Nanobody mutations against a Bacillales EthD domain-containing protein

The binder covered a stretch of helices and neighbouring strands on an EthD domain-containing protein from Bacillales, a surface mixing hydrophobic and charged side chains. All structures and outcomes here were model predictions, not experimental results.

Target sequence: MAKMVIMYEEPKDKEKFDEHYFNVHVPLGRNIPNIIKDSVHRVVGSQNTQLNLYLITILEFENMEKLQKAFASPEAKLAEEDGQNFFQYLEKPPIISIID

Starting nanobody: QVQLVESGGGLVQAGGSLRLSCAASGRTYSIFIMAWFRQAPGKEREFVAAVNWRGNTDYADSVKGRFTISRDNAKNTVFLQMNSLKPEDTAVYYCAAGVAVDPGDAEEYASYWGQGTQVTVSS

Residues were numbered sequentially along each chain, not by an antibody scheme. Every mutation was made in the binder, on the baseline, meaning the best design so far.

1. V99L lengthened a CDR3 valine that rested against target F71. Under V99L, predicted binding was far worse, and the baseline stayed. No reliable pose emerged, suggesting that the site had little room for leucine or needed valine's branching near the backbone.

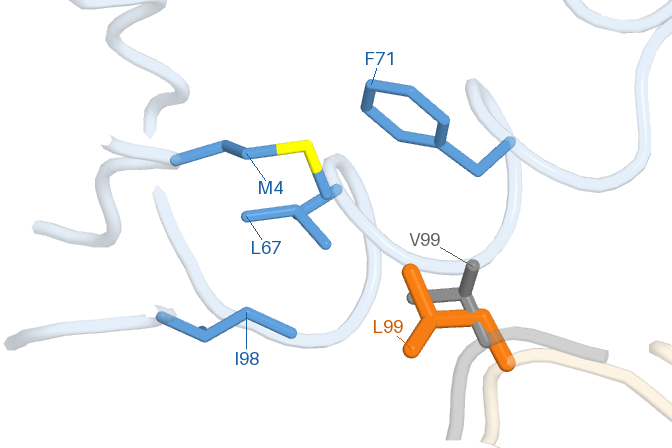
V99L near target M4, L67, F71 and I98, with the old side chain gray, the new one orange and target residues blue. Only one of the repeated predictions is pictured each time, with dashes for its possible hydrogen bonds; the description keeps to bonds found in a majority of the models.

2. R27Q/Y29F changed CDR1, where R27 grazed target E80 and Y29 lay against E80 and I96. With both included, the binder was predicted to outbind the baseline, and replaced it. Q27 brushed target E80 and P94, while F29 added F71 to tyrosine's partners. Losing the hydroxyl may have suited this hydrophobic patch, though the trial did not separate the mutations.

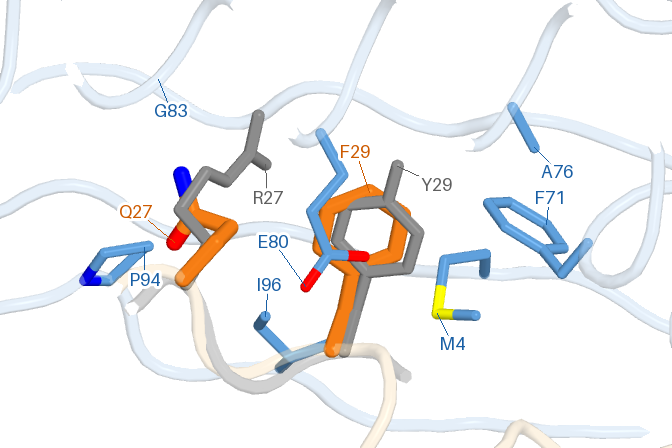
R27Q/Y29F near target F71, E80, P94 and I96.

3. S111R replaced a CDR3 serine that touched target A72 and made a backbone hydrogen bond to K77. The variant's predicted affinity was lower, and it was dropped. R111 hydrogen-bonded to the target's A72 backbone, but the K77 bond and binder V2's contact with E80 disappeared. A long, positive side chain may have fitted poorly beside the lysine.

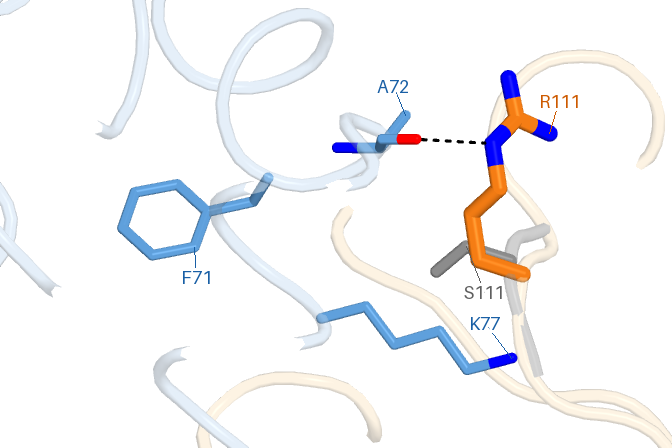
S111R near target F71, A72 and K77.

4. F29R put a charge in place of the CDR1 ring touching target F71, E80 and I96. With F29R, the modelled complex seemed far more loosely bound, so F29 stayed. The pose became uncertain. Despite the nearby glutamate, arginine probably could not replace a ring among hydrophobic neighbours.

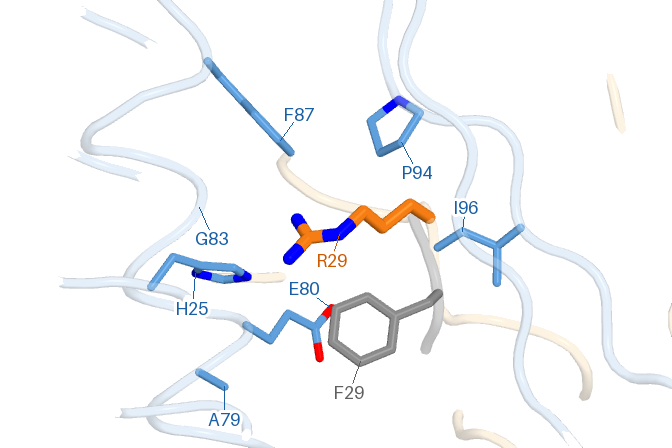
F29R near target A79, E80, F87 and I96.

5. F32V shrank a CDR1 residue lying across target strand residues I96, S97 and I98. Predicted affinity went down sharply, and the mutation was discarded. V32 reached only I98, apparently too short to cover the strand. Binder S30 gained a backbone hydrogen bond to target E80, but Q1 lost E81 and S111 lost A72.

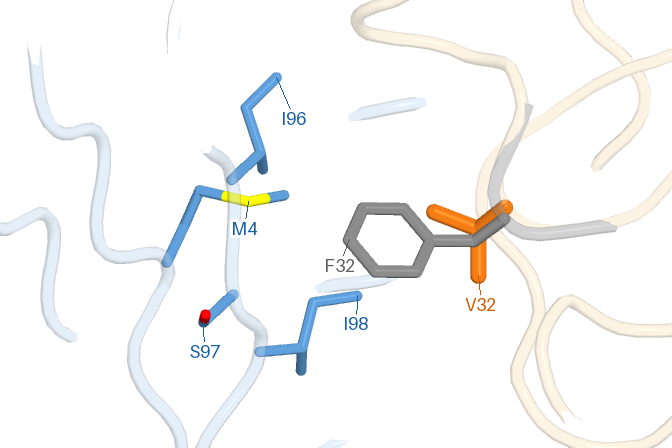
F32V near target M4, I96, S97 and I98.

6. T28Y enlarged a CDR1 threonine that only skimmed target E80, P94 and I96. Under T28Y, predicted binding was better, and this became the baseline. Y28 nestled against target I6, H25, E80, F86, F87, P94 and I96, hydrogen-bonded to Y8 and H25, and made a backbone hydrogen bond to E80. Tyrosine likely filled a vacant pocket, its ring meeting hydrophobic walls and its hydroxyl finding polar partners.

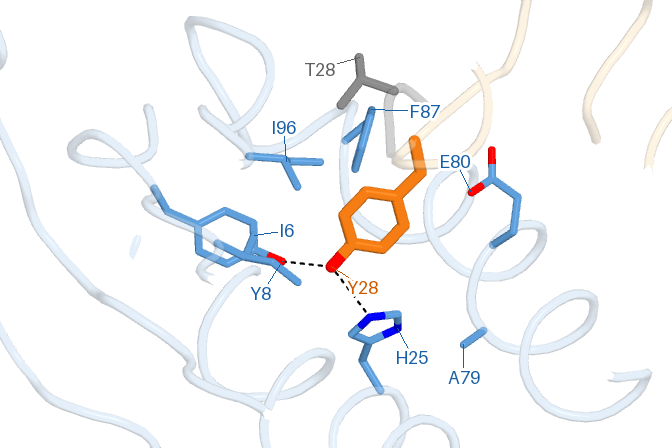
T28Y near target I6, Y8, H25, E80, F87 and I96.

7. A100G removed a CDR3 methyl group in slight contact with target Q68. Carrying A100G, the binder was expected to underperform the baseline, so alanine stayed. G100 still grazed Q68, and target M4 traded binder F32 for F29. These contacts explained little, though glycine may have loosened the loop.

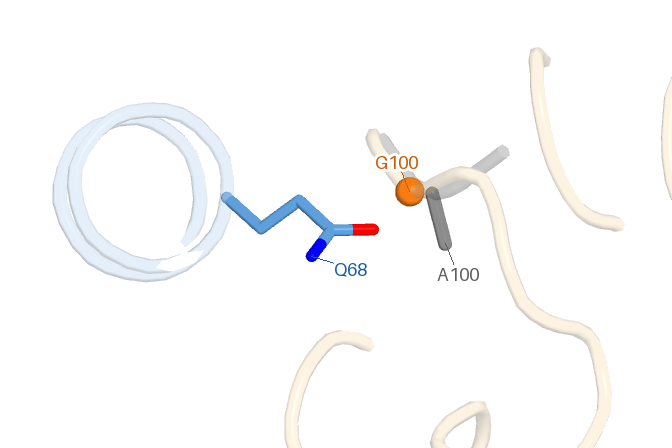
A100G near target Q68.

8. G26M/V99D changed a CDR1 glycine at the edge of target E80 and the CDR3 valine against F71. Predicted affinity was far lower, and neither mutation was kept. The variant had no dependable pose. Burying aspartate against an aromatic ring was a plausible cause, but methionine's share was unknown.

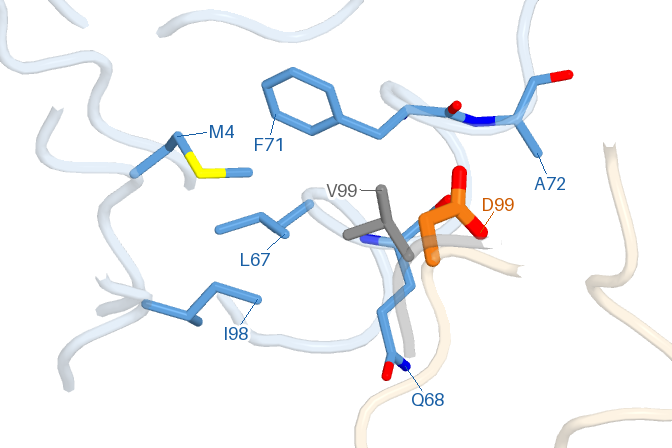
V99D, with the variant laid onto the earlier design's pose, near target L67, Q68, F71 and I98.

9. Y28G/S30N removed the CDR1 tyrosine from the target's H25/F87 pocket and replaced a serine hydrogen-bonded to E80. With this pair, the modelled complex seemed much more loosely bound, and the baseline stood. G28 made no lasting contact, N30 still bonded to E80, and binder F29 lost target F71 and A79. The emptied pocket was the likelier cause, although the mutations came together.

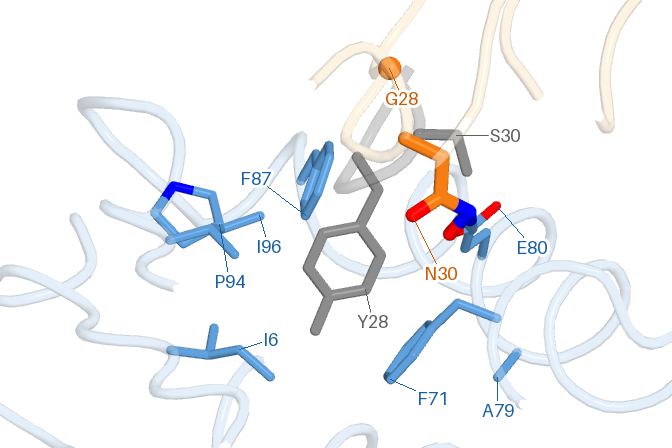
Y28G/S30N near target E80, F87, P94 and I96.

10. V99W put a large aromatic in place of the CDR3 valine touching target F71. Predicted affinity fell steeply, and valine was retained. As with leucine, no convincing pose was found, consistent with a tight space that hydrophobicity alone could not satisfy.

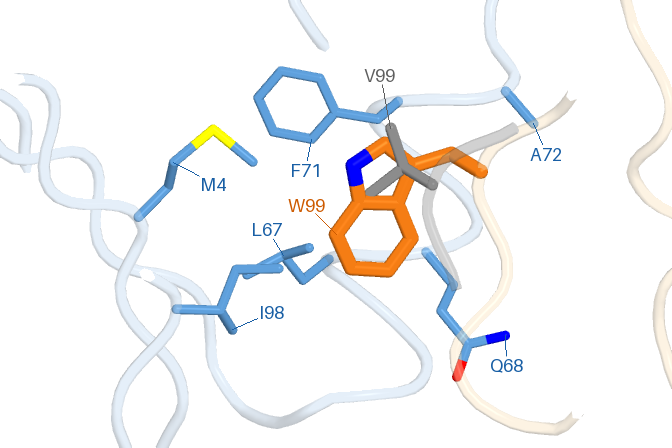
V99W near target M4, L67, F71 and I98.

11. Y112R replaced a CDR3 tyrosine lying against target K77 and E80. Under Y112R, predicted binding improved, giving a new baseline. R112 kept the K77 contact and formed a salt bridge with E80, a charge pairing that probably drove the gain. Binder V2 moved from target E80 to E81 and Q84, and Q27 settled against E80, while Y28 lost I6 and its bond to Y8.

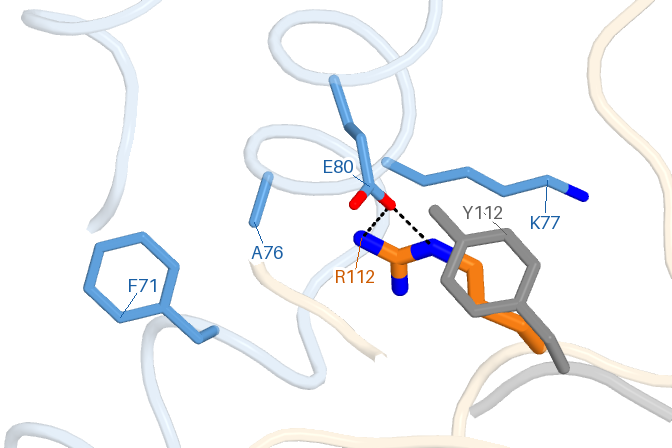
Y112R near target A76, K77 and E80.

12. F29A removed the CDR1 ring touching target F71, A76, E80 and I96, at a position that also made a backbone hydrogen bond to E80. With F29A included, the binder was predicted to fall short of the baseline, which stayed. A29 touched only target M4, presumably leaving the space between helix and strand unfilled.

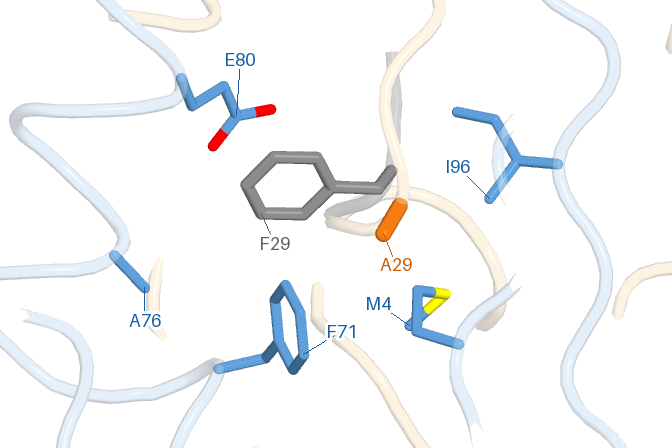
F29A near target M4, F71, A76, E80 and I96.

13. F29Y/S111F added a hydroxyl to that same ring and enlarged the CDR3 serine against target A72. Predicted affinity was much lower, and the pair was discarded. Y29 kept target F71, E80 and I96 but lost A76 and the backbone bond, while F111 scarcely reached A72. Either the hydroxyl or the bulk at 111 could have been responsible.

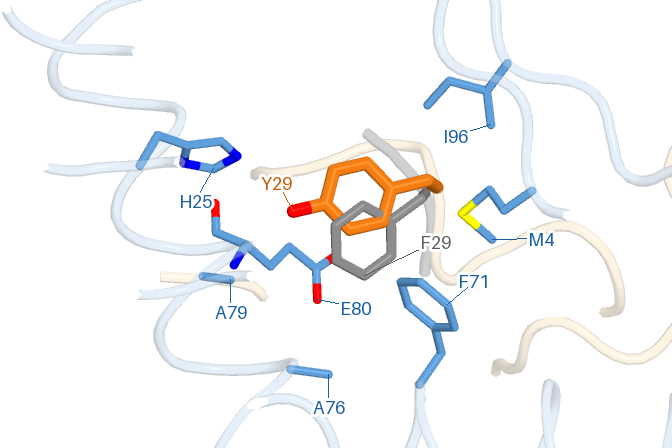
F29Y near target F71, A76, E80 and I96.

14. G26H/S30E changed the CDR1 glycine skimming target E80 and the serine bonded to E80 through backbone and side chain. With both, the modelled complex seemed more loosely bound, so neither was kept. Binder H26 found no stable partner, and E30 lost the hydrogen bonds while placing a negative charge beside E80. Repulsion was likely, though histidine was not tested alone.

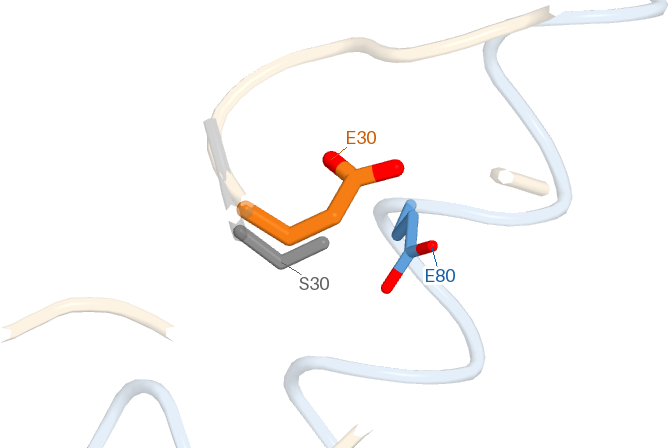
S30E near target E80.

15. Q27R restored the original arginine in CDR1, where glutamine rested against target E80. Predicted affinity went down, and Q27 stayed. R27 only brushed target E80 and F87, forming no salt bridge, while binder V2 lost E81 and Q84, and F29 lost A76. The shorter, neutral glutamine apparently fitted better.

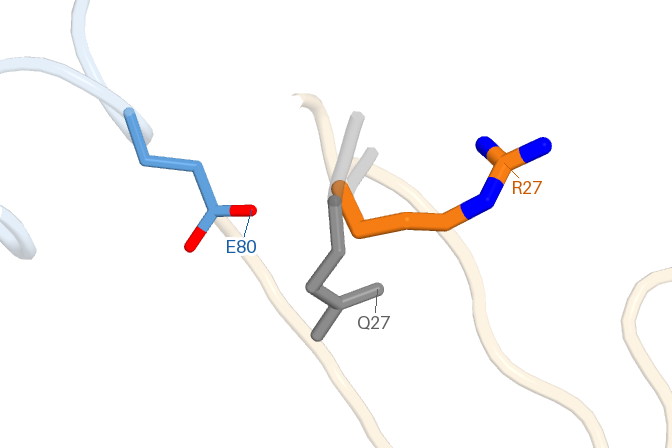
Q27R near target E80.

16. Y28T restored threonine in CDR1, where tyrosine hydrogen-bonded to target H25 and E80 and touched F87, P94 and I96. Under Y28T, predicted binding was worse, and the baseline stood. T28 merely grazed I96. This single mutation supported the inference that filling the pocket mattered.

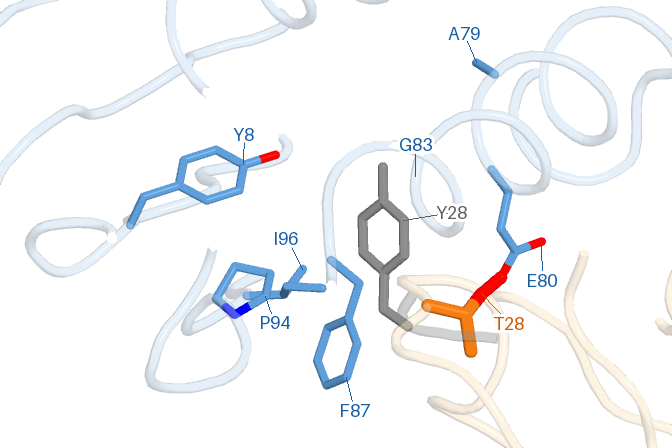
Y28T near target Y8, E80, F87, P94 and I96.

The best design was that of trial 11, carrying R27Q/T28Y/Y29F/Y112R. Its predicted binding was far better than the start's, and its interface was modelled with confidence.

Final nanobody: QVQLVESGGGLVQAGGSLRLSCAASGQYFSIFIMAWFRQAPGKEREFVAAVNWRGNTDYADSVKGRFTISRDNAKNTVFLQMNSLKPEDTAVYYCAAGVAVDPGDAEEYASRWGQGTQVTVSS

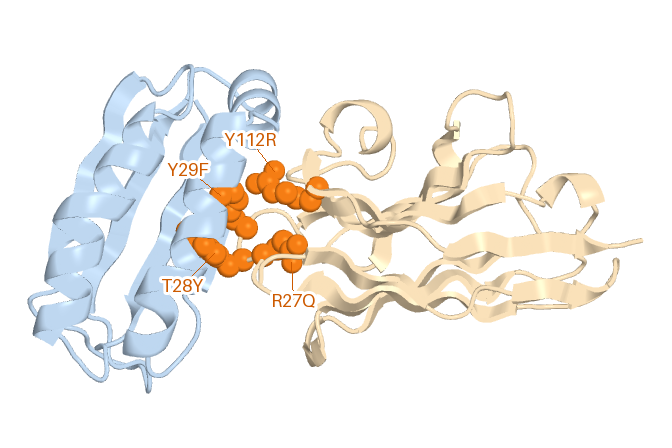
The final complex, with the target pale blue, the binder pale orange and side chains that differ from the start as orange spheres.

The predictions favored an aromatic CDR1: tyrosine at binder position 28 in the target's H25/F87/P94 pocket, phenylalanine at 29 between F71 and I96, and phenylalanine at 32 across the I96–I98 strand. Around target E80, they favored glutamine at 27, a hydrogen-bonding serine at 30 and a salt-bridging arginine at 112. In CDR3 they preferred valine at 99 against target F71, alanine over glycine at 100 and a small serine at 111. Binder V101 and Y109 also contacted the target's M64–K69 stretch but were never varied.

The predictions argued against shrinking the CDR1 aromatics, enlarging 99 or placing arginine at 27, 29 or 111. Acidic residues at 30 or 99, bulk at 26 and phenylalanine at 111 also looked unfavorable, though each was tried only alongside another mutation.